Q: How can an antibody grip a site where exposed aromatic rings sit among acidic side chains? The target is a Fido domain-containing protein from Halobacteria: MSGDIVYPSVGLVIDLHEQVVAEGDVTEPGVRSKNAVESALQYISEGFFGEVPETIHEKAVHLMRLLVAEHPFVDGNKRTALRTVVVFYMLNDYTFEYGDEVRALLHRFATTQADIDIETAVIYFRACTRRNR

The starting antibody Fv is: VH: QVQLVQSGAEVKKPGSSVKVSCKASGGTFSSRYISWVRQAPGQGLEYLGEVKPSRNFANYNKKFKGRVTITADKSTSTAYMELSSLRSEDTAVYYCARSGGRSKGDGGAFDYWGQGTMVTVSS VL: DVVMTQSPLSLPVTLGQPASISCRSSQSLRPSSSSRSLNWFQQRPGQSPRRLIYKISNLDSGVPDRFSGSGSGTDFTLKISRVEAEDVGVYYCMQTSPYLATFGQGTKLEIK

A model of the two together, with the target as the first chain:
């Protein structure tokens, strides 16, 4: 039971994006690539090339990274990615209690093509999560 | 014994499309990714994209800008790659290759390859 | 995108002597939690590529133990301890990352 991870649907991610747009004064709506959303969800659940993130924290870091870096939406990609990760943890009985460091991480995912130290991000996410009772 | 058998050579005119098939046998089809790689004459290898047949879900190298479509038919254990708006620089041998669908650890990429399909684009 | 750079591009070797092929990546290929992996392929003249090594150093079934892979970070090496006539061909390194596999330019191994 605890080994069965629940993943957000493509539709849920798009709904979260619509919420981000509704909350922003100048956030432009629109899906640039639904396939980018599908691919990110597929990678964390099934992997590519015989490789898949194993732990929920690894999956969450890669989900955030891909939703930011692949720009599936016209605007609001960082906010949508953060909310999607919050919901991903919640669907699996975790609470994600992030600090200010998450903003810097989102910025690095958005602005650099250089390899990010994924291990450090995973350690941060693990430290920021608590299992719910 | 895993085996990937591809369709035969094609000669095409610029602006047309080509669809290459890759039939898998001797192993699990639906849970394994089938990838496509091409090789222009005298040149190296270039990845095009892949499909997971169980979901008929494909990913593409962005370089091809929507010209490539990769699909699978579980009932025939066959993957397909279609390349549209052909140009002379698309002349190449096109290979399919299998990747493991297992979790982290074993499997790895491109453990079995098809025999290749020569596609010649000439006016 | 991760760029893979091989050296040398042409490798003439005397039969029975060792050979070494270098592959360098533009970004680190760390194995931990990473989706990135480094593989080596051999393409004999007129044939399809054949995987020799996966995940840096794991030898595929049926590949002679005179082949070995090593490296970490951005620098990787394929070694052949004693080159045989059947080793003639082009050798490619390849990395995988989410959505993309990229190959080195190839190293043509010839018996001189």
């Amino acid at each position: 039971m605890s080994g069965d991870i629940v993943y957000p649907s493509v539709g849920l991610v798009i709904d979260l994006h619509e919420q981000v747009v509704a909350e922003g004064d100048v956030t432009e709506p629109g899906v640039r690539s639904k396939n980018a959303v599908e691919s990110a969800l597929q990678y964390i659940s099934e992997g590519f090339f015989g490789e898949v993130p194993e732990t929920i924290h690894e999956k969450a870091v890669h989900l955030m990274r891909l939703l930011v870096a692949e720009h599936p939406f016209v605007d609001g990609n960082k906010r949508t990615a953060l909310r999607t990760v919050v919901v991903f943890y919640m669907l699996n009985d975790y609470t994600f209690e992030y600090g200010d460091e998450v903003r810097a991480l989102l910025h690095r995912f958005a602005t650099t093509q250089a390899d990010i130290d994924i291990e450090t991000a995973v350690i941060y996410f693990r430290a920021c999560t608590r299992r719910n009772r | 014994q895993v085996q990937l058998v591809q369709s035969g050579a094609e000669v095409k005119k610029p602006g047309s499309s080509v669809k290459v098939s890759c039939k898998a046998s001797g192993g699990t089809f639906s849970s394994r990714y089938i990838s496509w790689v091409r090789q222009a004459p005298g040149q190296g290898l270039e990845y095009l994209g892949e499909v997971k047949p169980s979901r008929n879900f494909a990913n593409y190298n962005k370089k091809f800008k929507g010209r490539v479509t990769i699909t699978a038919d579980k009932s025939t254990s066959t993957a397909y790659m279609e390349l549209s708006s052909l140009r002379s620089e698309d002349t190449a041998v096109y290979y399919c290759a299998r990747s493991g669908g297992r979790s982290k650890g074993d499997g790895g990429a491109f453990d079995y390859w098809g025999q290749g399909t020569m596609v010649t684009v000439s006016s | 995108d991760v760029v893979m750079t091989q050296s040398p591009l042409s490798l003439p070797v005397t039969l029975g002597q060792p050979a070494s092929i270098s592959c360098r990546s533009s970004q680190s290929l760390r194995p931990s939690s990473s989706s990135r992996s480094l593989n080596w392929f051999q393409q004999r003249p007129g044939q399809s590529p054949r995987r020799l090594i996966y995940k840096i150093s794991n030898l595929d079934s049926g590949v002679p133990d005179r082949f070995s892979g090593s490296g970490s970070g951005t620098d990787f090496t394929l070694k052949i301890s004693r080159v045989e006539a059947e080793d003639v061909g082009v050798y490619y390194c390849m990395q995988t990352s989410p959505y993309l596999a990229t190959f080195g330019q190839g190293t043509k191994l010839e018996i001189k």

A: It has to accommodate both greasy and charged groups, notably target F48 and F49, on a loop flanked by E46 and E51. Numbering is sequential along each chain. All structures and outcomes here come from computation, not experiment.

Q: Light-chain Y99 rests against target S39 and F48 and hydrogen-bonds to the S39 backbone; heavy-chain G107 has no steady contact. Suppose heavy-chain G107D and light-chain Y99N are present. Is this a poorer binder?

A: Yes, it is predicted to be poorer, with no reliable placement on the target. Losing the ring may matter, but so may the added charge. The starting design remains the reference, our running best.

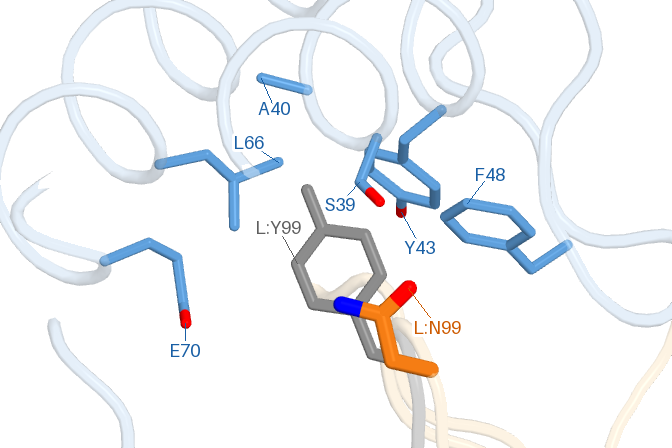
Light-chain Y99N, old side chain gray and new orange, with target S39, Y43 and F48 in blue. The close-ups each come from a single predicted structure, whose polar contacts are dashed; the text counts only contacts that most of the models share.

Q: Heavy-chain F110 lies against target F49. Would heavy-chain F110Y with light-chain Y99N be a step backward?

A: Yes, predicted binding worsens, and the new contacts are uncertain. Suspicion falls on the shared Y99N, though neither trial isolates it.

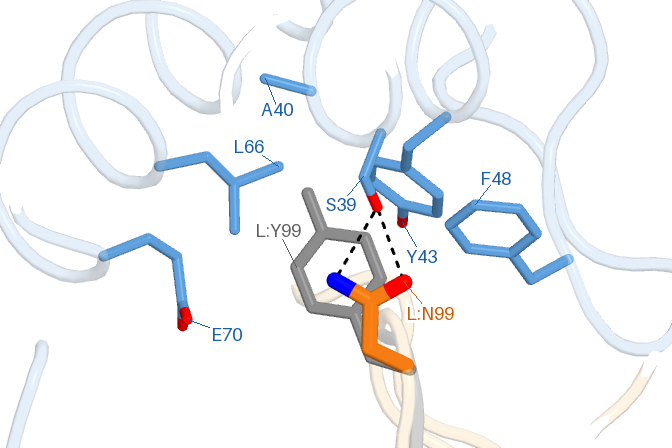
Light-chain Y99N near target S39, F48 and L66.

Q: Heavy-chain S99 touches target F49, while heavy-chain K104 has no consistent partner. With S99W and K104N, is the complex more or less stable?

A: Less stable in the model, with no dependable pose. Tryptophan may crowd target F49, although K104N could contribute.

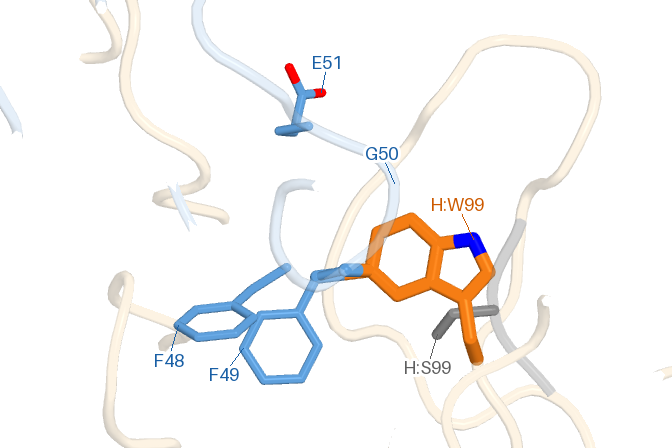
Heavy-chain S99W beside target F48 and F49.

Q: What happens to binding with light-chain Y99M alone, replacing the ring beside target S39 and F48?

A: It is predicted to stay put. Methionine loses the hydrogen bond but keeps both packing contacts and reaches target E70, suggesting that nonpolar bulk matters more. The reference is unchanged.

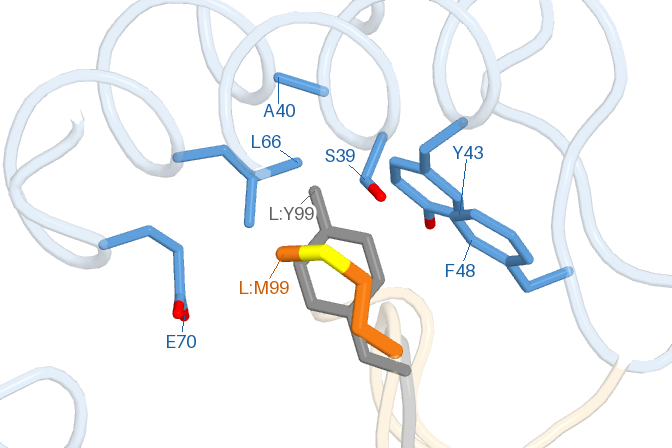
Light-chain Y99M with target S39, F48 and E70.

Q: Heavy-chain R102 grazes target G50, and light-chain L100 grazes target F49. What is the effect of R102L with L100T?

A: Neutral, by prediction. The new leucine settles against target G50, while threonine stays peripheral. That packing apparently adds little, and neither mutation is kept.

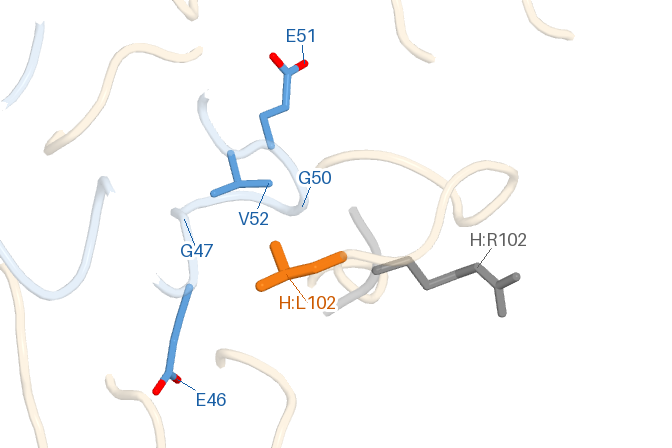
Heavy-chain R102L near target G50 and E51.

Q: Heavy-chain Y33 leans on target F48 and hydrogen-bonds to the target's G47 backbone. Would Y33K make a poorer binder?

A: Yes, a poorer one is predicted, with no clear binding arrangement. Lysine may put a charge where the target's ring limits access to water.

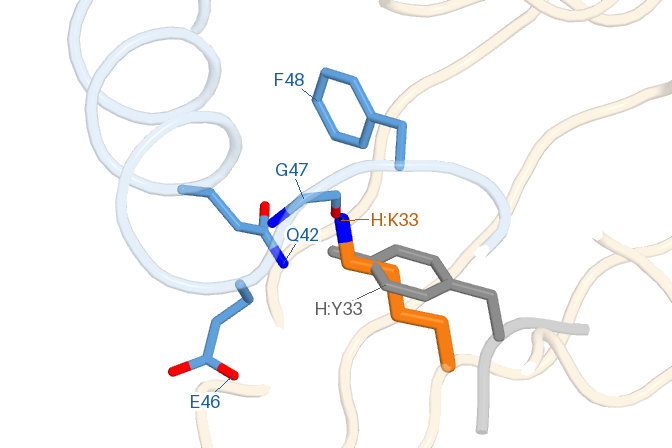
Heavy-chain Y33K beside target G47 and F48.

Q: Heavy-chain R102 and light-chain S34 only brush target G50 and E51, respectively. Is R102S with S34D a step backward?

A: Yes, modelled binding worsens, and the pose is uncertain. Aspartate might repel target E51, especially with an arginine also gone.

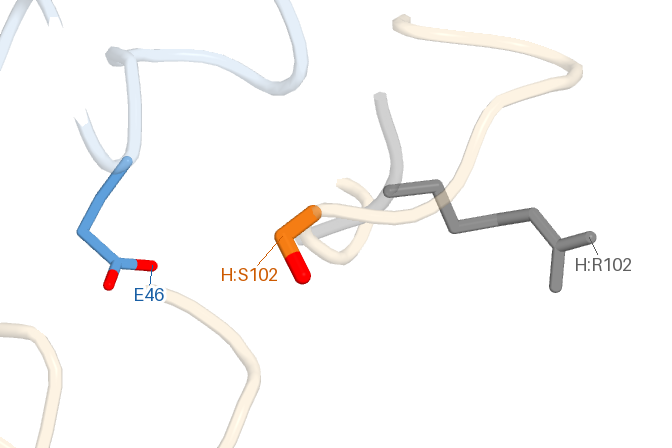
Heavy-chain R102S near target E46, with the variant overlaid on the earlier design's pose.

Q: Heavy-chain E50 sits against target F49; light-chain P31 has no regular contact. If E50V and P31L go in, is the complex more or less stable?

A: Far more stable, the prediction says. Valine meets target F48, while leucine finds no steady partner. Heavy-chain Y33 and R55 gain contacts with target Q42, and heavy-chain S99 hydrogen-bonds to the target's F48 backbone. Removing a charge beside aromatic rings plausibly helps, though the mutations are not separated. Both enter the new reference.

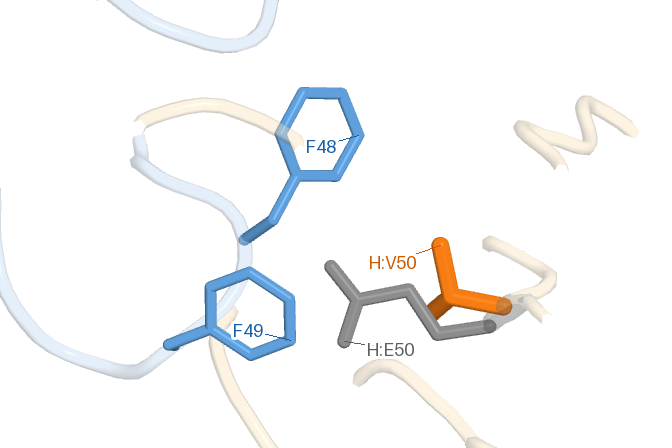
Heavy-chain E50V with target F48 and F49.

Q: In this reference, heavy-chain K52 forms a salt bridge with target E46. What happens to binding with K52L?

A: It is expected to hold level, so lysine stays. Leucine only skims target Q42 and E46, but a new hydrogen bond from heavy-chain R55 to Q42 may compensate.

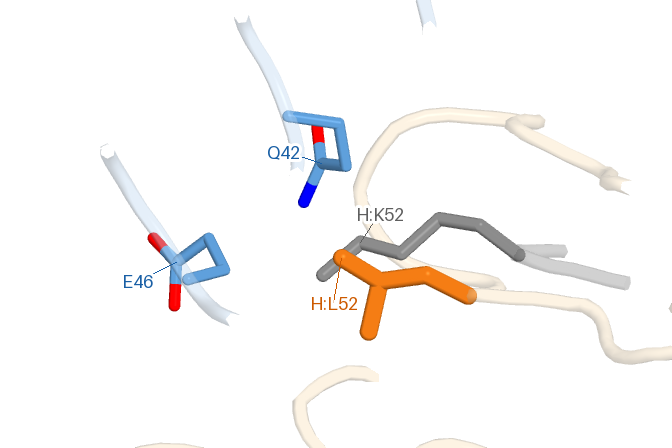
Heavy-chain K52L near target Q42 and E46.

Q: And the effect of heavy-chain K52A, at that same salt bridge?

A: Negative, as computed. Alanine hardly reaches target Q42, and heavy-chain S99 loses its hydrogen bond, though heavy-chain G100 gains one. Since leucine is tolerated, lost bulk seems a likelier cause than lost charge alone.

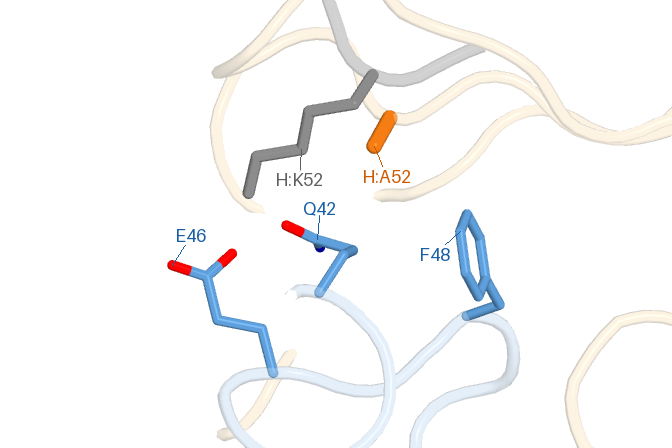
Heavy-chain K52A with target Q42, E46 and F48.

Q: Light-chain L100 just reaches target F49. Suppose L100F is present. Is the binder poorer?

A: Yes, poorer by prediction. The ring makes no firmer contact, and heavy-chain Y33 and S99 lose hydrogen bonds to the target. Perhaps its bulk shifts neighbouring loops.

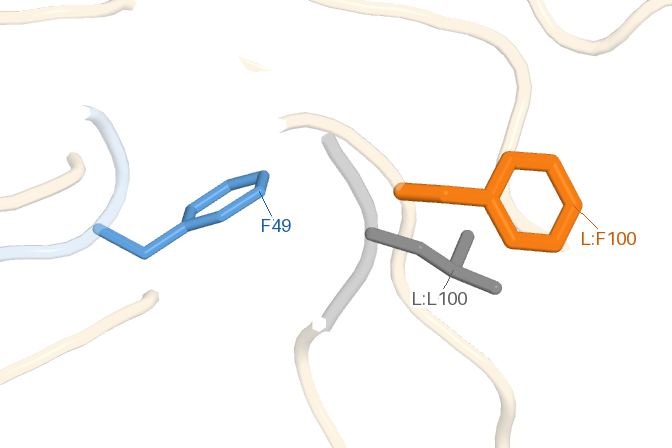
Light-chain L100F beside target F49.

Q: Heavy-chain G105 lacks a steady contact. Would G105P, with light-chain L100T at the edge of target F49, be a step backward?

A: Yes, computed binding declines. Neither residue gains a contact, while heavy-chain R55 loses its packing on target Q42 and heavy-chain S99 its hydrogen bond. L100T is tolerated in the earlier pairing, so proline may be constraining its loop.

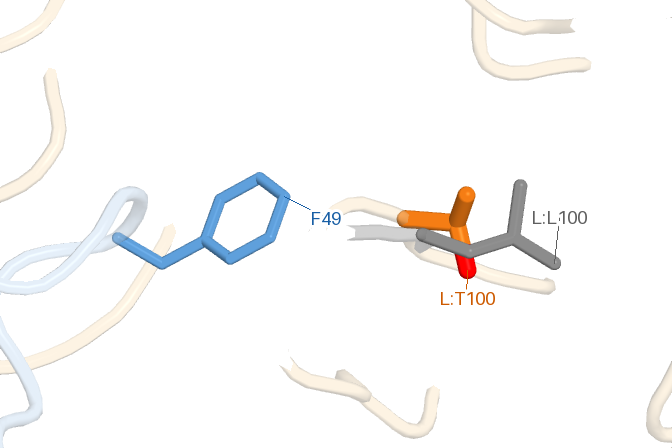
Light-chain L100T beside target F49.

Q: Heavy-chain Y33 now hydrogen-bonds to target Q42 and lies against G47 and F48. With Y33Q, is the complex more or less stable?

A: More stable in the prediction, making this the reference. Glutamine still touches target F48 and hydrogen-bonds to the F49 backbone. Heavy-chain K52 gains contacts with target Q42, G47 and F48, although some others disappear. A slim, neutral amide may fit this loop better than tyrosine or lysine.

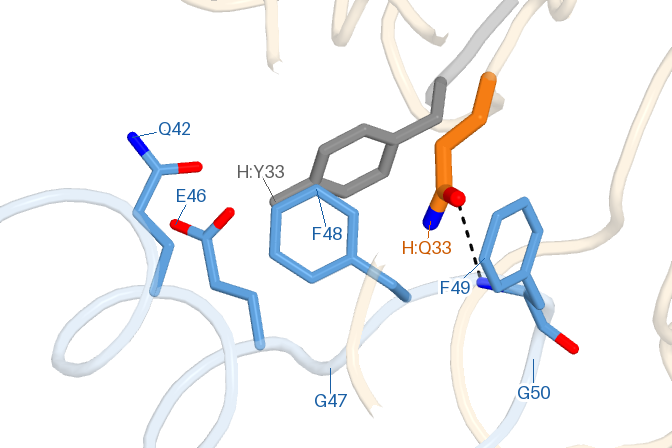
Heavy-chain Y33Q with target Q42, F48 and F49.

Q: Light-chain S32 lightly touches target E58 and H62. What happens to binding with S32Y?

A: It is predicted to change little, and the reference stands. Tyrosine merely brushes target Y43, H62, R65 and I118, probably too loosely to help.

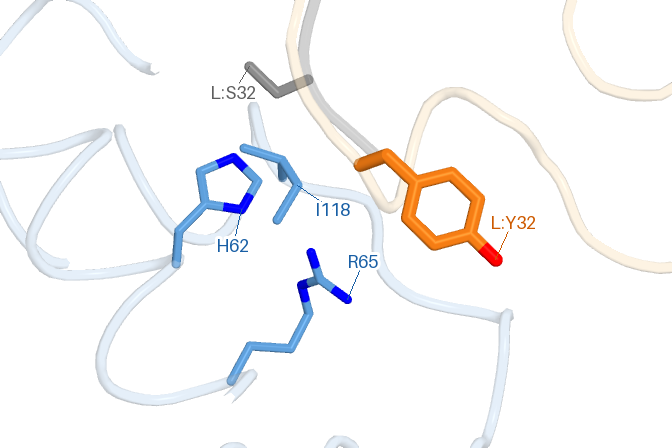
Light-chain S32Y near target H62, R65 and I118, with the old binder overlaid on the new pose.

Q: Heavy-chain V50 rests on target F48, and heavy-chain G101 grazes target G50. What is the effect of V50E with G101R?

A: Strongly negative, by prediction. Glutamate returns to target F49 and arginine meets target V52, while heavy-chain Q33 loses both its loop contacts. This fits a penalty for burying an acid, though G101R may share the blame.

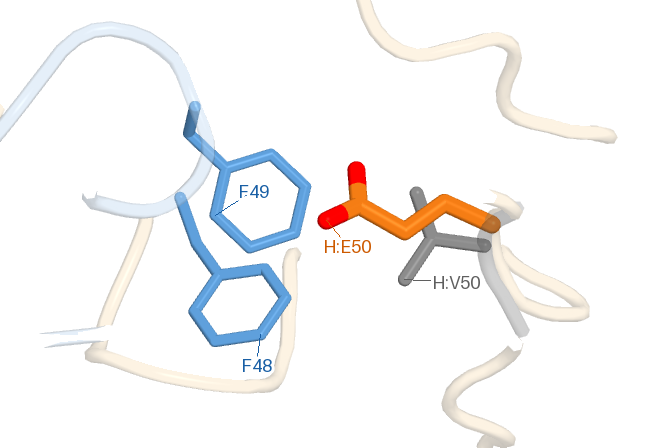
Heavy-chain V50E with target F48 and F49.

Q: Which design is best overall?

A: The one carrying heavy-chain Y33Q and E50V and light-chain P31L, predicted to bind far better than the start: VH: QVQLVQSGAEVKKPGSSVKVSCKASGGTFSSRQISWVRQAPGQGLEYLGVVKPSRNFANYNKKFKGRVTITADKSTSTAYMELSSLRSEDTAVYYCARSGGRSKGDGGAFDYWGQGTMVTVSS VL: DVVMTQSPLSLPVTLGQPASISCRSSQSLRLSSSSRSLNWFQQRPGQSPRRLIYKISNLDSGVPDRFSGSGSGTDFTLKISRVEAEDVGVYYCMQTSPYLATFGQGTKLEIK

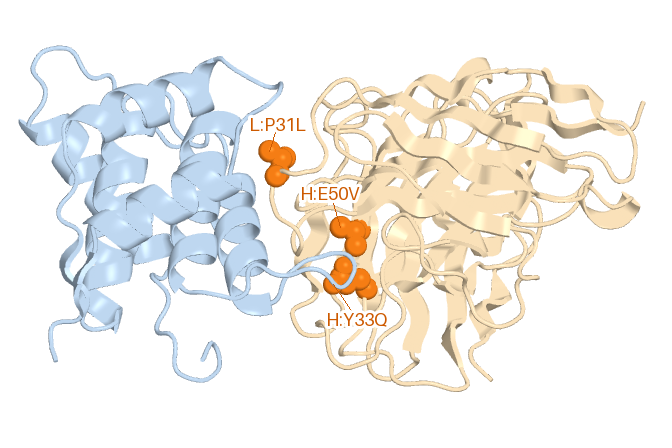
The final complex, target pale blue and binder pale orange, with mutated side chains as orange spheres.

Q: What does this target want from a binder?

A: The predictions favor an uncharged cradle for target F48 and F49, built from heavy-chain Y47, V50, S99 and F110 and light-chain T96 and Y99, where methionine also serves. They favor glutamine at heavy-chain 33, bonding to the loop's backbone, and a sizeable side chain at heavy-chain 52. Around the rim, heavy-chain K52 and R55 pair with target E46, and light-chain K55 with target E51, while light-chain L31 ends up against target I118.

They disfavor lysine at heavy-chain 33, alanine at heavy-chain 52 and phenylalanine at light-chain 100. Paired mutations also argue, less conclusively, against glutamate at heavy-chain 50, tryptophan at heavy-chain 99 and asparagine at light-chain 99.